Engineer: The target is a bacterial Imm33-like domain-containing protein.

Target sequence: MKIRSNQTVCEWVGVVPSEPESGTKLGIALETLGKSPINGLRHKEENGTNGWYIWCGEEMSDESDFFAPLHIGHISEYLPEVKEYLSLPPGYRFLIDGKDYEDVWYDEELLNT

Starting minibinder: QKKPKTLAEYLALMRQYFLQQAQTAATEEEEKEFAEVYKEYGPEEFKAMWRRYRRRRRRKKAQ

Computed backbone of the complex, before any changes:
């Protein structure tokens, strides 16, 4: 059971929600599904993408297709546990295990790239 | 291609790749098919199918 069970993620961290627009795409490392923990980070929205990049586990590839585009409406087919984090604004990151562990923080350096 | 040293550098590179791919990514029908495989067969069988799909795409782009 999470410590914040009576709040949304955005209420918990004190930010205004930035809901991704319907029909936009996120990047997801589908080859990593089933591993733990689940990582997410949000970069700026651009060209029909909502800025989210999601991967599982500790290994990250530099292959050009590591992050697969996915329409946001399909995310719960793979990772329903990340849905509540997707309204975090650009610059935010999360790390969760789908149970009780969650860490949410702003990464100042993220958007400088 | 220069290897990234930090997470920020890595993401700048991978974001560049991703934005290009998002223009020519899988169709809605393909995304539905992938989701159905994952739901029915689970993550291990899905990942095997996904790896075969990626290899086919890489060959087409290289040709």

Analyst: All structures and outcomes here are computed predictions, with no laboratory measurement behind them.

Engineer: What does L7→F do in the binder's first helix?

Analyst: The predicted effect is positive. L7 reaches only target M60, whereas F7 also meets L41, W55 and R93. The larger aromatic side chain probably fills this mostly hydrophobic pocket more completely. This variant becomes the running best.

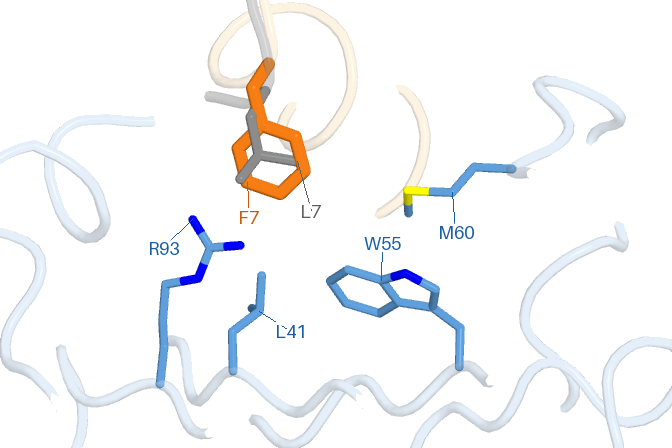
L7→F beside target L41, W55, M60 and R93, with the old side chain gray, the new one orange and target residues blue. These views use one predicted model apiece and draw its polar contacts as dashes; the text goes by what most predictions agree on, which may be fewer bonds.

Engineer: And Y17→N, L19→F and Q21→M, along the same helix?

Analyst: The modelled interaction gets weaker. N17 stays against target S64, and F19 keeps E46 while trading T49 for N47. M21 gains A68 and P69 but cannot make glutamine's hydrogen bond to the S64 backbone. That loss may contribute, though no replacement is isolated.

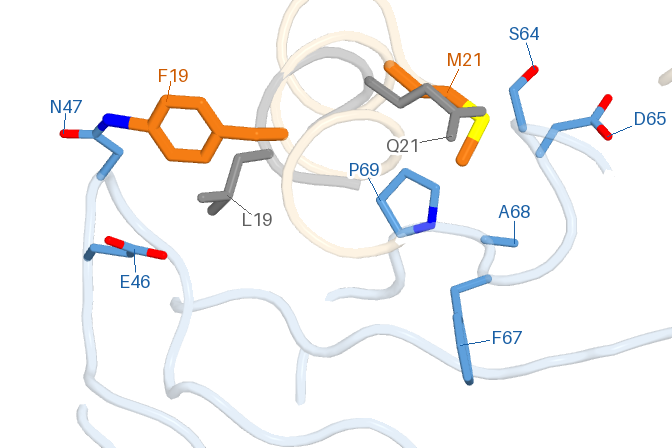
Q21→M and L19→F near target E46, N47, S64, A68 and P69.

Engineer: What about F7→H, L19→Q, A35→Q and P43→S?

Analyst: The predicted effect is strongly negative, and the binder has no reliable placement, so its new contacts are unknown. Putting polar histidine into F7's pocket is a plausible cause. However, L19 against target E46 and T49, A35 against E77 and Y78, and P43 near L33 all change too.

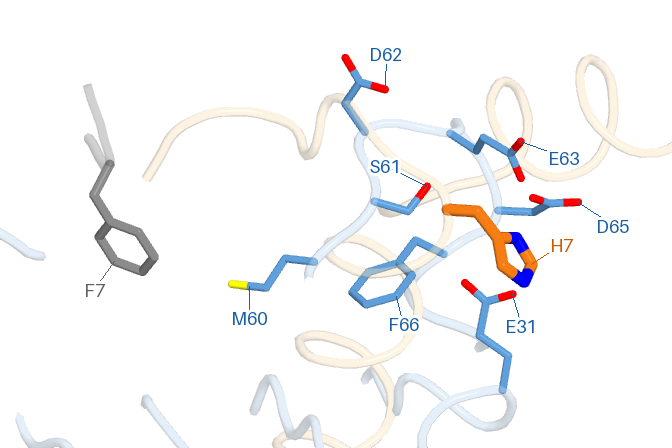
F7→H, with the variant overlaid on the earlier pose and target E31 and M60 through F66 drawn.

Engineer: How does A8→F fare on its own?

Analyst: It is a poorer predicted binder. A8 only grazes target T113, while F8 lies against D107, E109 and L110. The extra contact brings no benefit, perhaps because a rigid, nonpolar ring suits this acidic edge poorly.

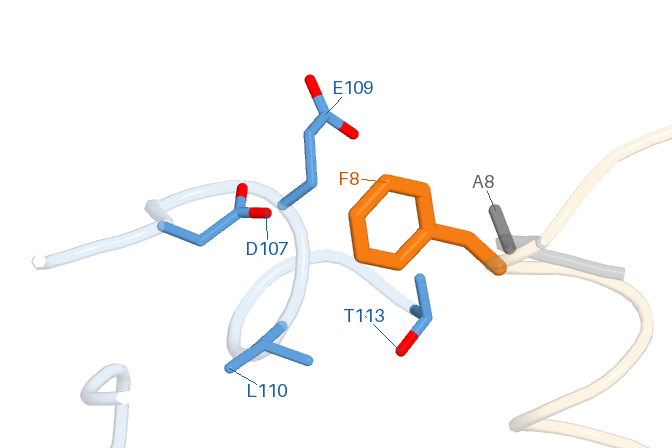
A8→F beside target D107, E109, L110 and T113.

Engineer: Next, M14→Q and A22→L, with R51→L in the third helix?

Analyst: The modelled interface improves greatly. Q14 gives up methionine's contacts with target D62 and F66, keeps F67 and hydrogen-bonds to the E63 backbone. L22 loses alanine's backbone bond to target K25 but adds T49 to P69. L51 only brushes target E31, and R51 had no stable partner. A polar group by the loop and more nonpolar packing could both help, but the credit cannot be divided. All three join the running best.

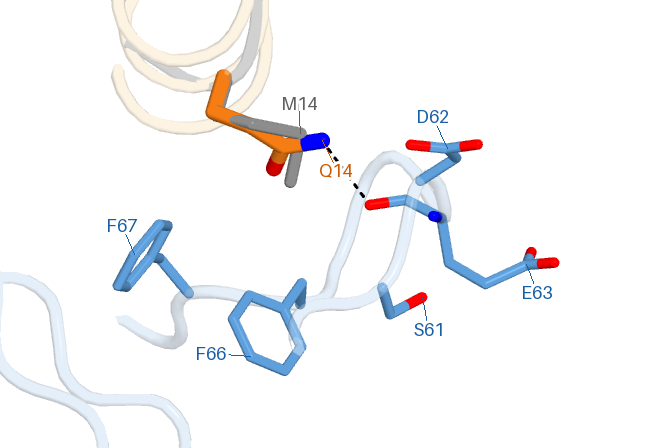
M14→Q beside target S61, D62, E63, F66 and F67.

Engineer: What follows from L11→I, R15→N, F18→V and Q21→Y?

Analyst: The modelled interaction gets stronger. I11 adds target H43 to L41 and L110. N15 swaps arginine's salt bridge with E46 for hydrogen bonds to E46 and Y53. V18 keeps only Y53 and F67 from phenylalanine's broad footprint, while Y21 trades backbone hydrogen bonds for packing that now includes A68.

Shrinking position 18 while enlarging 21 may fit the surface better, even though binder Q14 loses its bond to target E63. The whole set carries into the running best.

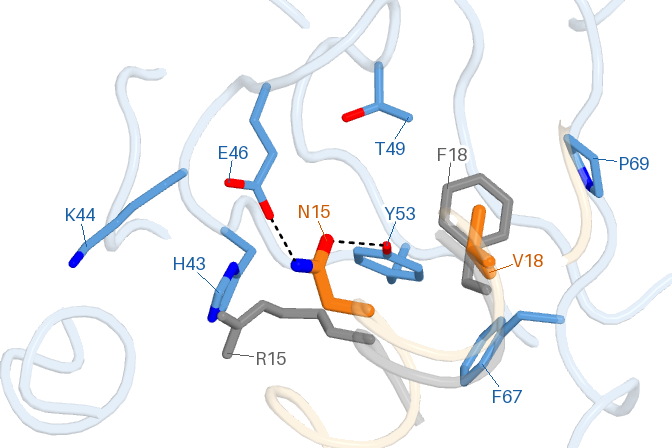
F18→V and R15→N near target H43, E46, Y53, F67 and P69.

Engineer: Suppose we take F7→V, A8→F, E31→K and W50→H?

Analyst: The modelled interface deteriorates sharply, leaving no dependable docking arrangement. Valine offers less to fill F7's pocket, and A8→F was already unfavorable alone. Lysine reverses the charge of binder E31, which hydrogen-bonded to target H71, and histidine shrinks the ring that covered target L30, E31 and A68. Any of these could contribute.

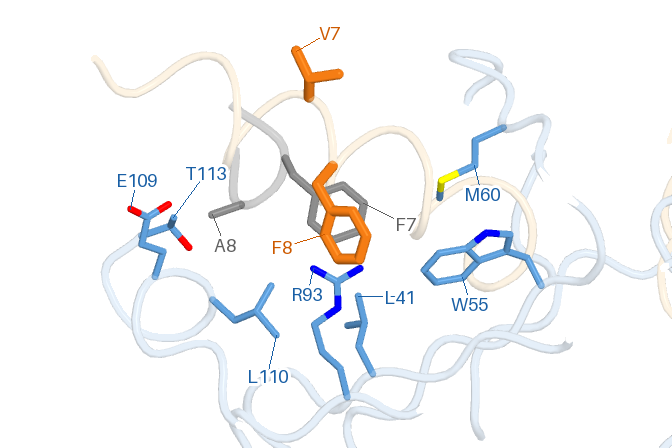
F7→V and A8→F, with the variant overlaid on the earlier pose near target L41, W55, M60 and E109.

Engineer: And Y17→T, V18→I, E28→Q and R54→S?

Analyst: This is a much poorer predicted binder. T17 retains target S64, I18 adds A68 and P69, and Q28 still hydrogen-bonds to H74 but no longer to H71. S54 loses arginine's salt bridge to target E31 and its contact with D65. Weakened polar pairing may outweigh the added packing.

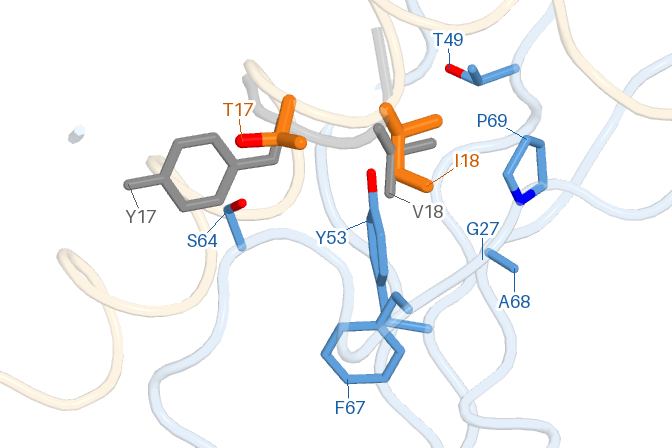
V18→I and Y17→T near target Y53, S64, F67, A68 and P69.

Engineer: What happens with Y10→R, L19→M, E31→M and L51→M?

Analyst: The modelled interaction gets far weaker. R10 trades tyrosine's backbone bond with target S61 for one with M60, plus a salt bridge to D62. M19 stays by target E46, and M51 meets target E31. The likeliest cost is at binder position 31, where methionine abandons target L70, H71 and H74, making only a backbone bond to Y78.

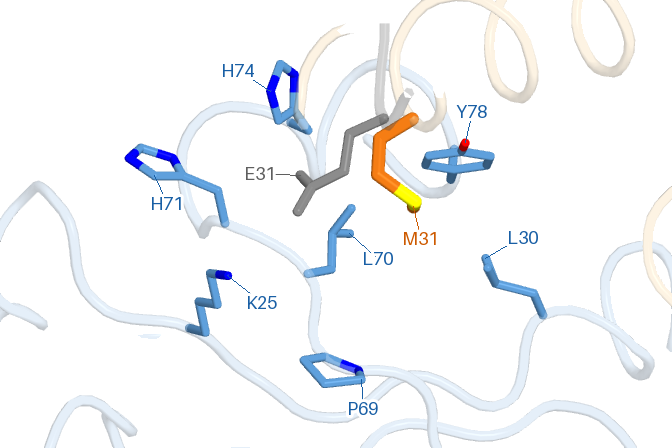
E31→M near target L70, H71, H74 and Y78.

Engineer: How about F7→I, Y17→F and F46→K?

Analyst: The predicted effect is heavily negative. I7 keeps target W55, M60 and R93 but loses L41 and L110, while F17 remains against S64. K46 has no lasting contact where phenylalanine covered target L30, L33 and Y78. A charged side chain seems ill suited there, although two hydrophobic anchors suffer at once.

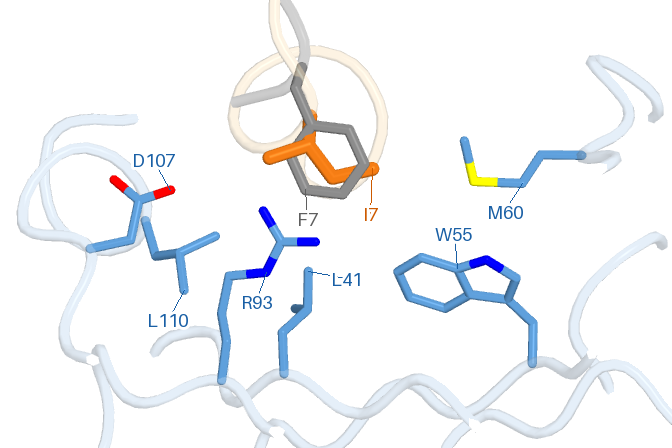
F7→I beside target L41, W55, M60, R93 and L110.

Engineer: What does Y17→R do alone?

Analyst: The predicted effect is neutral, so the running best keeps tyrosine. R17 preserves contact with target S64 and adds a hydrogen bond to the D62 backbone, while binder Y10 loses packing against target S61. Position 17 apparently does not require a ring.

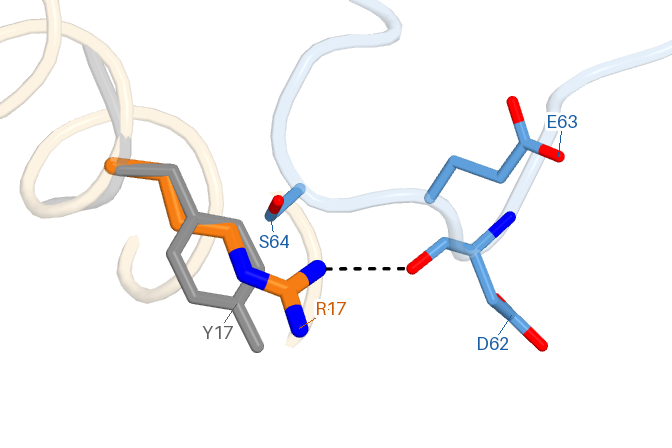
Y17→R beside target D62, E63 and S64.

Engineer: And A8→M alone?

Analyst: The modelled interface is about as good as before, and alanine stays. M8 extends beyond target E109 to D107, L110 and T113, but binder F7 and I11 both lose target L110. Flexible methionine may be easier to accommodate than phenylalanine, while merely redistributing the packing.

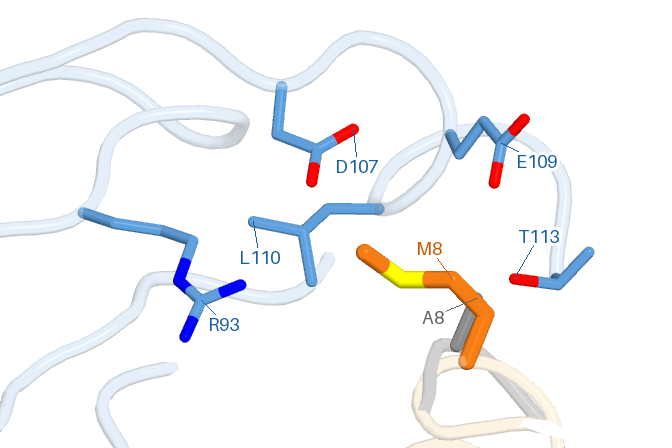
A8→M beside target D107, E109, L110 and T113.

Engineer: What comes of F7→Y, A12→R, Q14→N and L22→F?

Analyst: The modelled interface deteriorates substantially. Y7 retains only target W55 and M60, suggesting that its hydroxyl fits the pocket badly. The shorter N14 loses F67 and just skims S64. R12 settles against target T113 and F22 adds K25 and T49, but the set loses ground despite these additions.

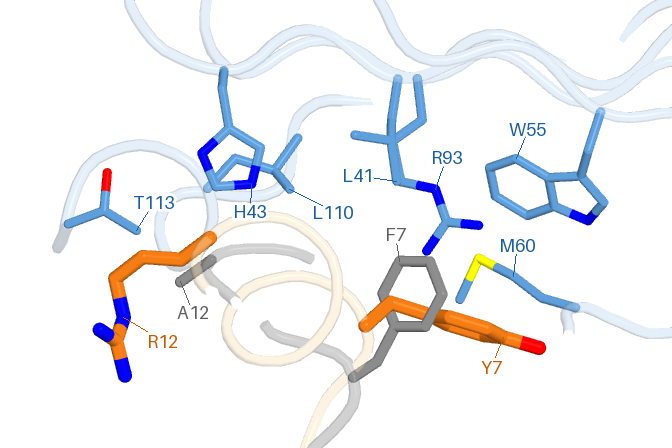
F7→Y and A12→R near target L41, W55, M60, R93 and T113.

Engineer: Then I11→L, F34→V, R54→Y and R56→E?

Analyst: The result is a far poorer predicted binder. L11 keeps target L41 but loses H43 and L110, and Y54 forfeits the salt bridge to target E31. Either loss could matter. Binder position 34 remains marginal to target Y78 and position 56 has no regular partner, so contacts say little about those replacements.

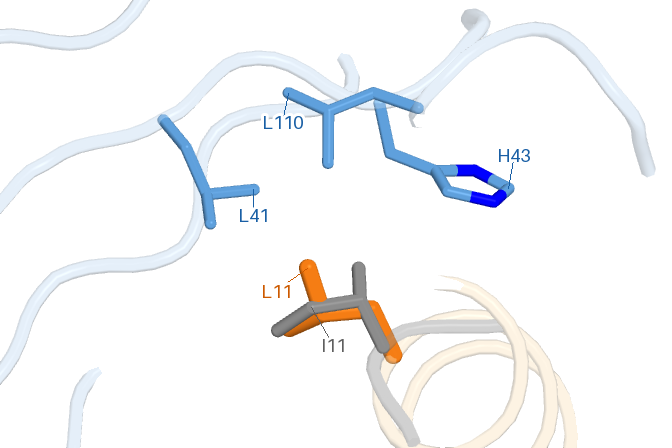
I11→L beside target L41, H43 and L110.

Engineer: What about F7→Y with N15→E and L51→R?

Analyst: The modelled interaction becomes much weaker. Y7 holds only target M60 and R93. E15 hydrogen-bonds to H43 but loses asparagine's bonds to E46 and Y53, and its negative charge near E46 is probably repulsive. R51 loses leucine's faint touch on target E31.

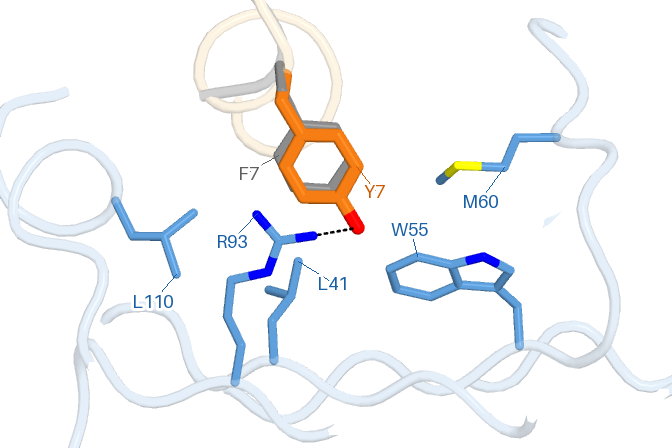
F7→Y beside target L41, W55, M60, R93 and L110.

Engineer: How do Q16→M, V18→L, F34→M and R58→Y fare?

Analyst: Their predicted effect is strongly negative. L18 gains target G27, A68 and P69 but leaves F67, and Y58 trades a salt bridge with D65 for contact with P69. Positions 16 and 34 hardly engage the target before or after. Binder E28 also loses its bonds to target H71 and H74, so the disturbance seems to spread into the second helix.

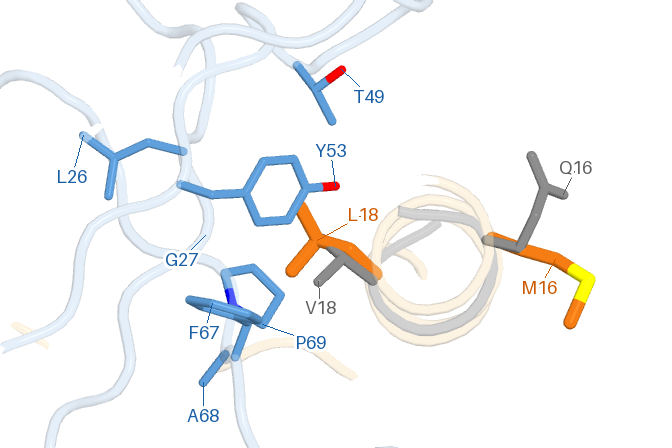
V18→L and Q16→M near target G27, Y53, F67, A68 and P69.

Engineer: And N15→Q, Y21→F and F46→M?

Analyst: The modelled interface deteriorates markedly. Q15 keeps the bonds to target E46 and Y53 and adds one to the K44 backbone. F21 trades target A68 for S64, and M46 loses L33. These modest contact changes do not readily explain so large a drop.

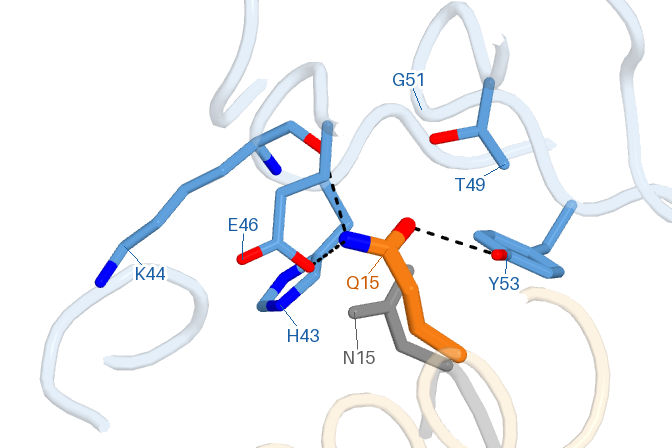
N15→Q beside target H43, K44, E46 and Y53.

Engineer: What of F7→H, N15→S, V18→A and L22→Q?

Analyst: The modelled interaction is far weaker, and the binder shifts position. H7, S15 and Q22 find no consistent partners, while A18 leaves target Y53 and F67 and only grazes N47. Smaller or more polar side chains along this face probably remove too much of the first helix's grip.

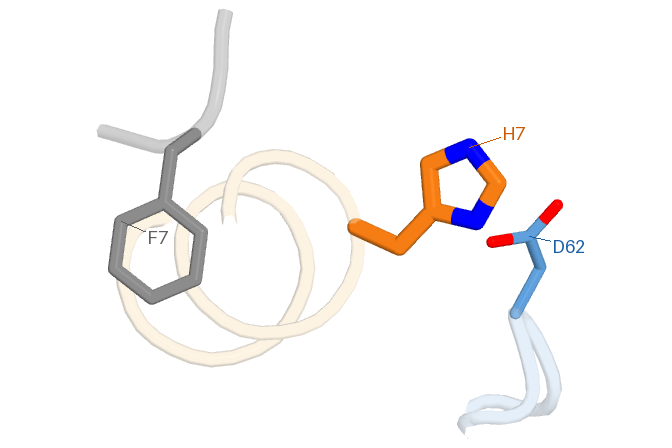
F7→H, with the old binder overlaid on the new pose and target D62 drawn.

Engineer: What happens with A12→E, Y21→D, E28→D and Y38→A?

Analyst: This variant is a much poorer predicted binder. E12 gains a hydrogen bond to target H43, but D21 keeps only P69, and its charge may be unwelcome near D65. The shorter D28 loses the bonds to target H71 and H74, and A38 loses L33. Shortening several interface side chains plausibly outweighs the gain.

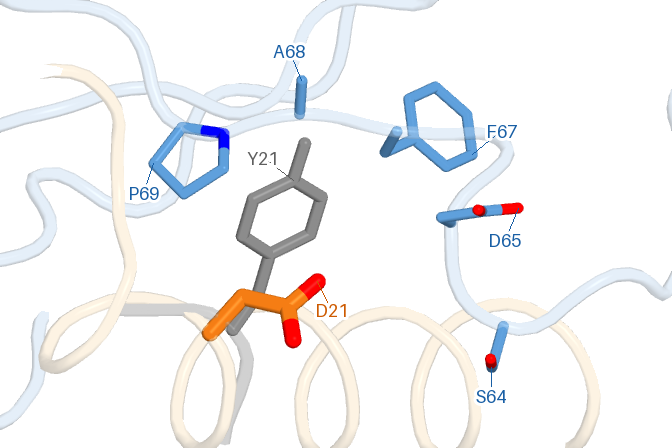
Y21→D beside target S64, D65, F67, A68 and P69.

Engineer: Which design comes out best overall?

Analyst: The one carrying L7→F, L11→I, M14→Q, R15→N, F18→V, Q21→Y, A22→L and R51→L. It is a far better predicted binder than the start, with a confidently modelled interface.

Final sequence: QKKPKTFAEYIALQNQYVLQYLQTAATEEEEKEFAEVYKEYGPEEFKAMWLRYRRRRRRKKAQ

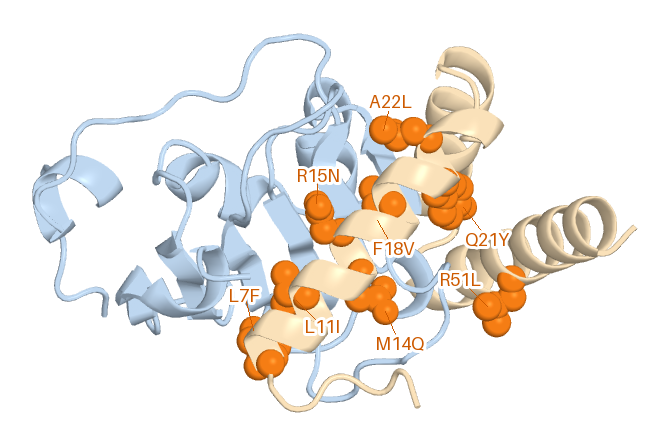
The final complex, with the target pale blue, the binder pale orange and side chains that differ from the start as orange spheres.

Engineer: So what does this target want from a binder?

Analyst: The clearest preference in the predictions is phenylalanine at binder position 7, in the pocket of target L41, W55, M60, R93 and L110. The other preferences rest mostly on grouped replacements and are less certain.

Along the first helix, the predictions favor branched I11 by target L41 and H43, and neutral, polar N15 bonding to E46 and Y53. Binder Y10 and Q14 line the target loop from M60 to F67. Compact V18 sits against target Y53 and F67, with bulkier Y21 and L22 over P69.

In the second helix, they favor glutamates at 28 and 31 to reach target H71 and H74. Aromatic Y38, F46 and W50 cover the patch around target L30, L33 and Y78, while arginines at 54 and 58 pair with target E31 and D65.

The predictions argue against smaller or more polar residues at binder position 7, phenylalanine at 8, acids at 15 or 21, lysine at 46, and removing those arginines. Methionine at 8 and arginine at 17 are tolerated without gain, so an added contact alone is no reason to expect tighter binding.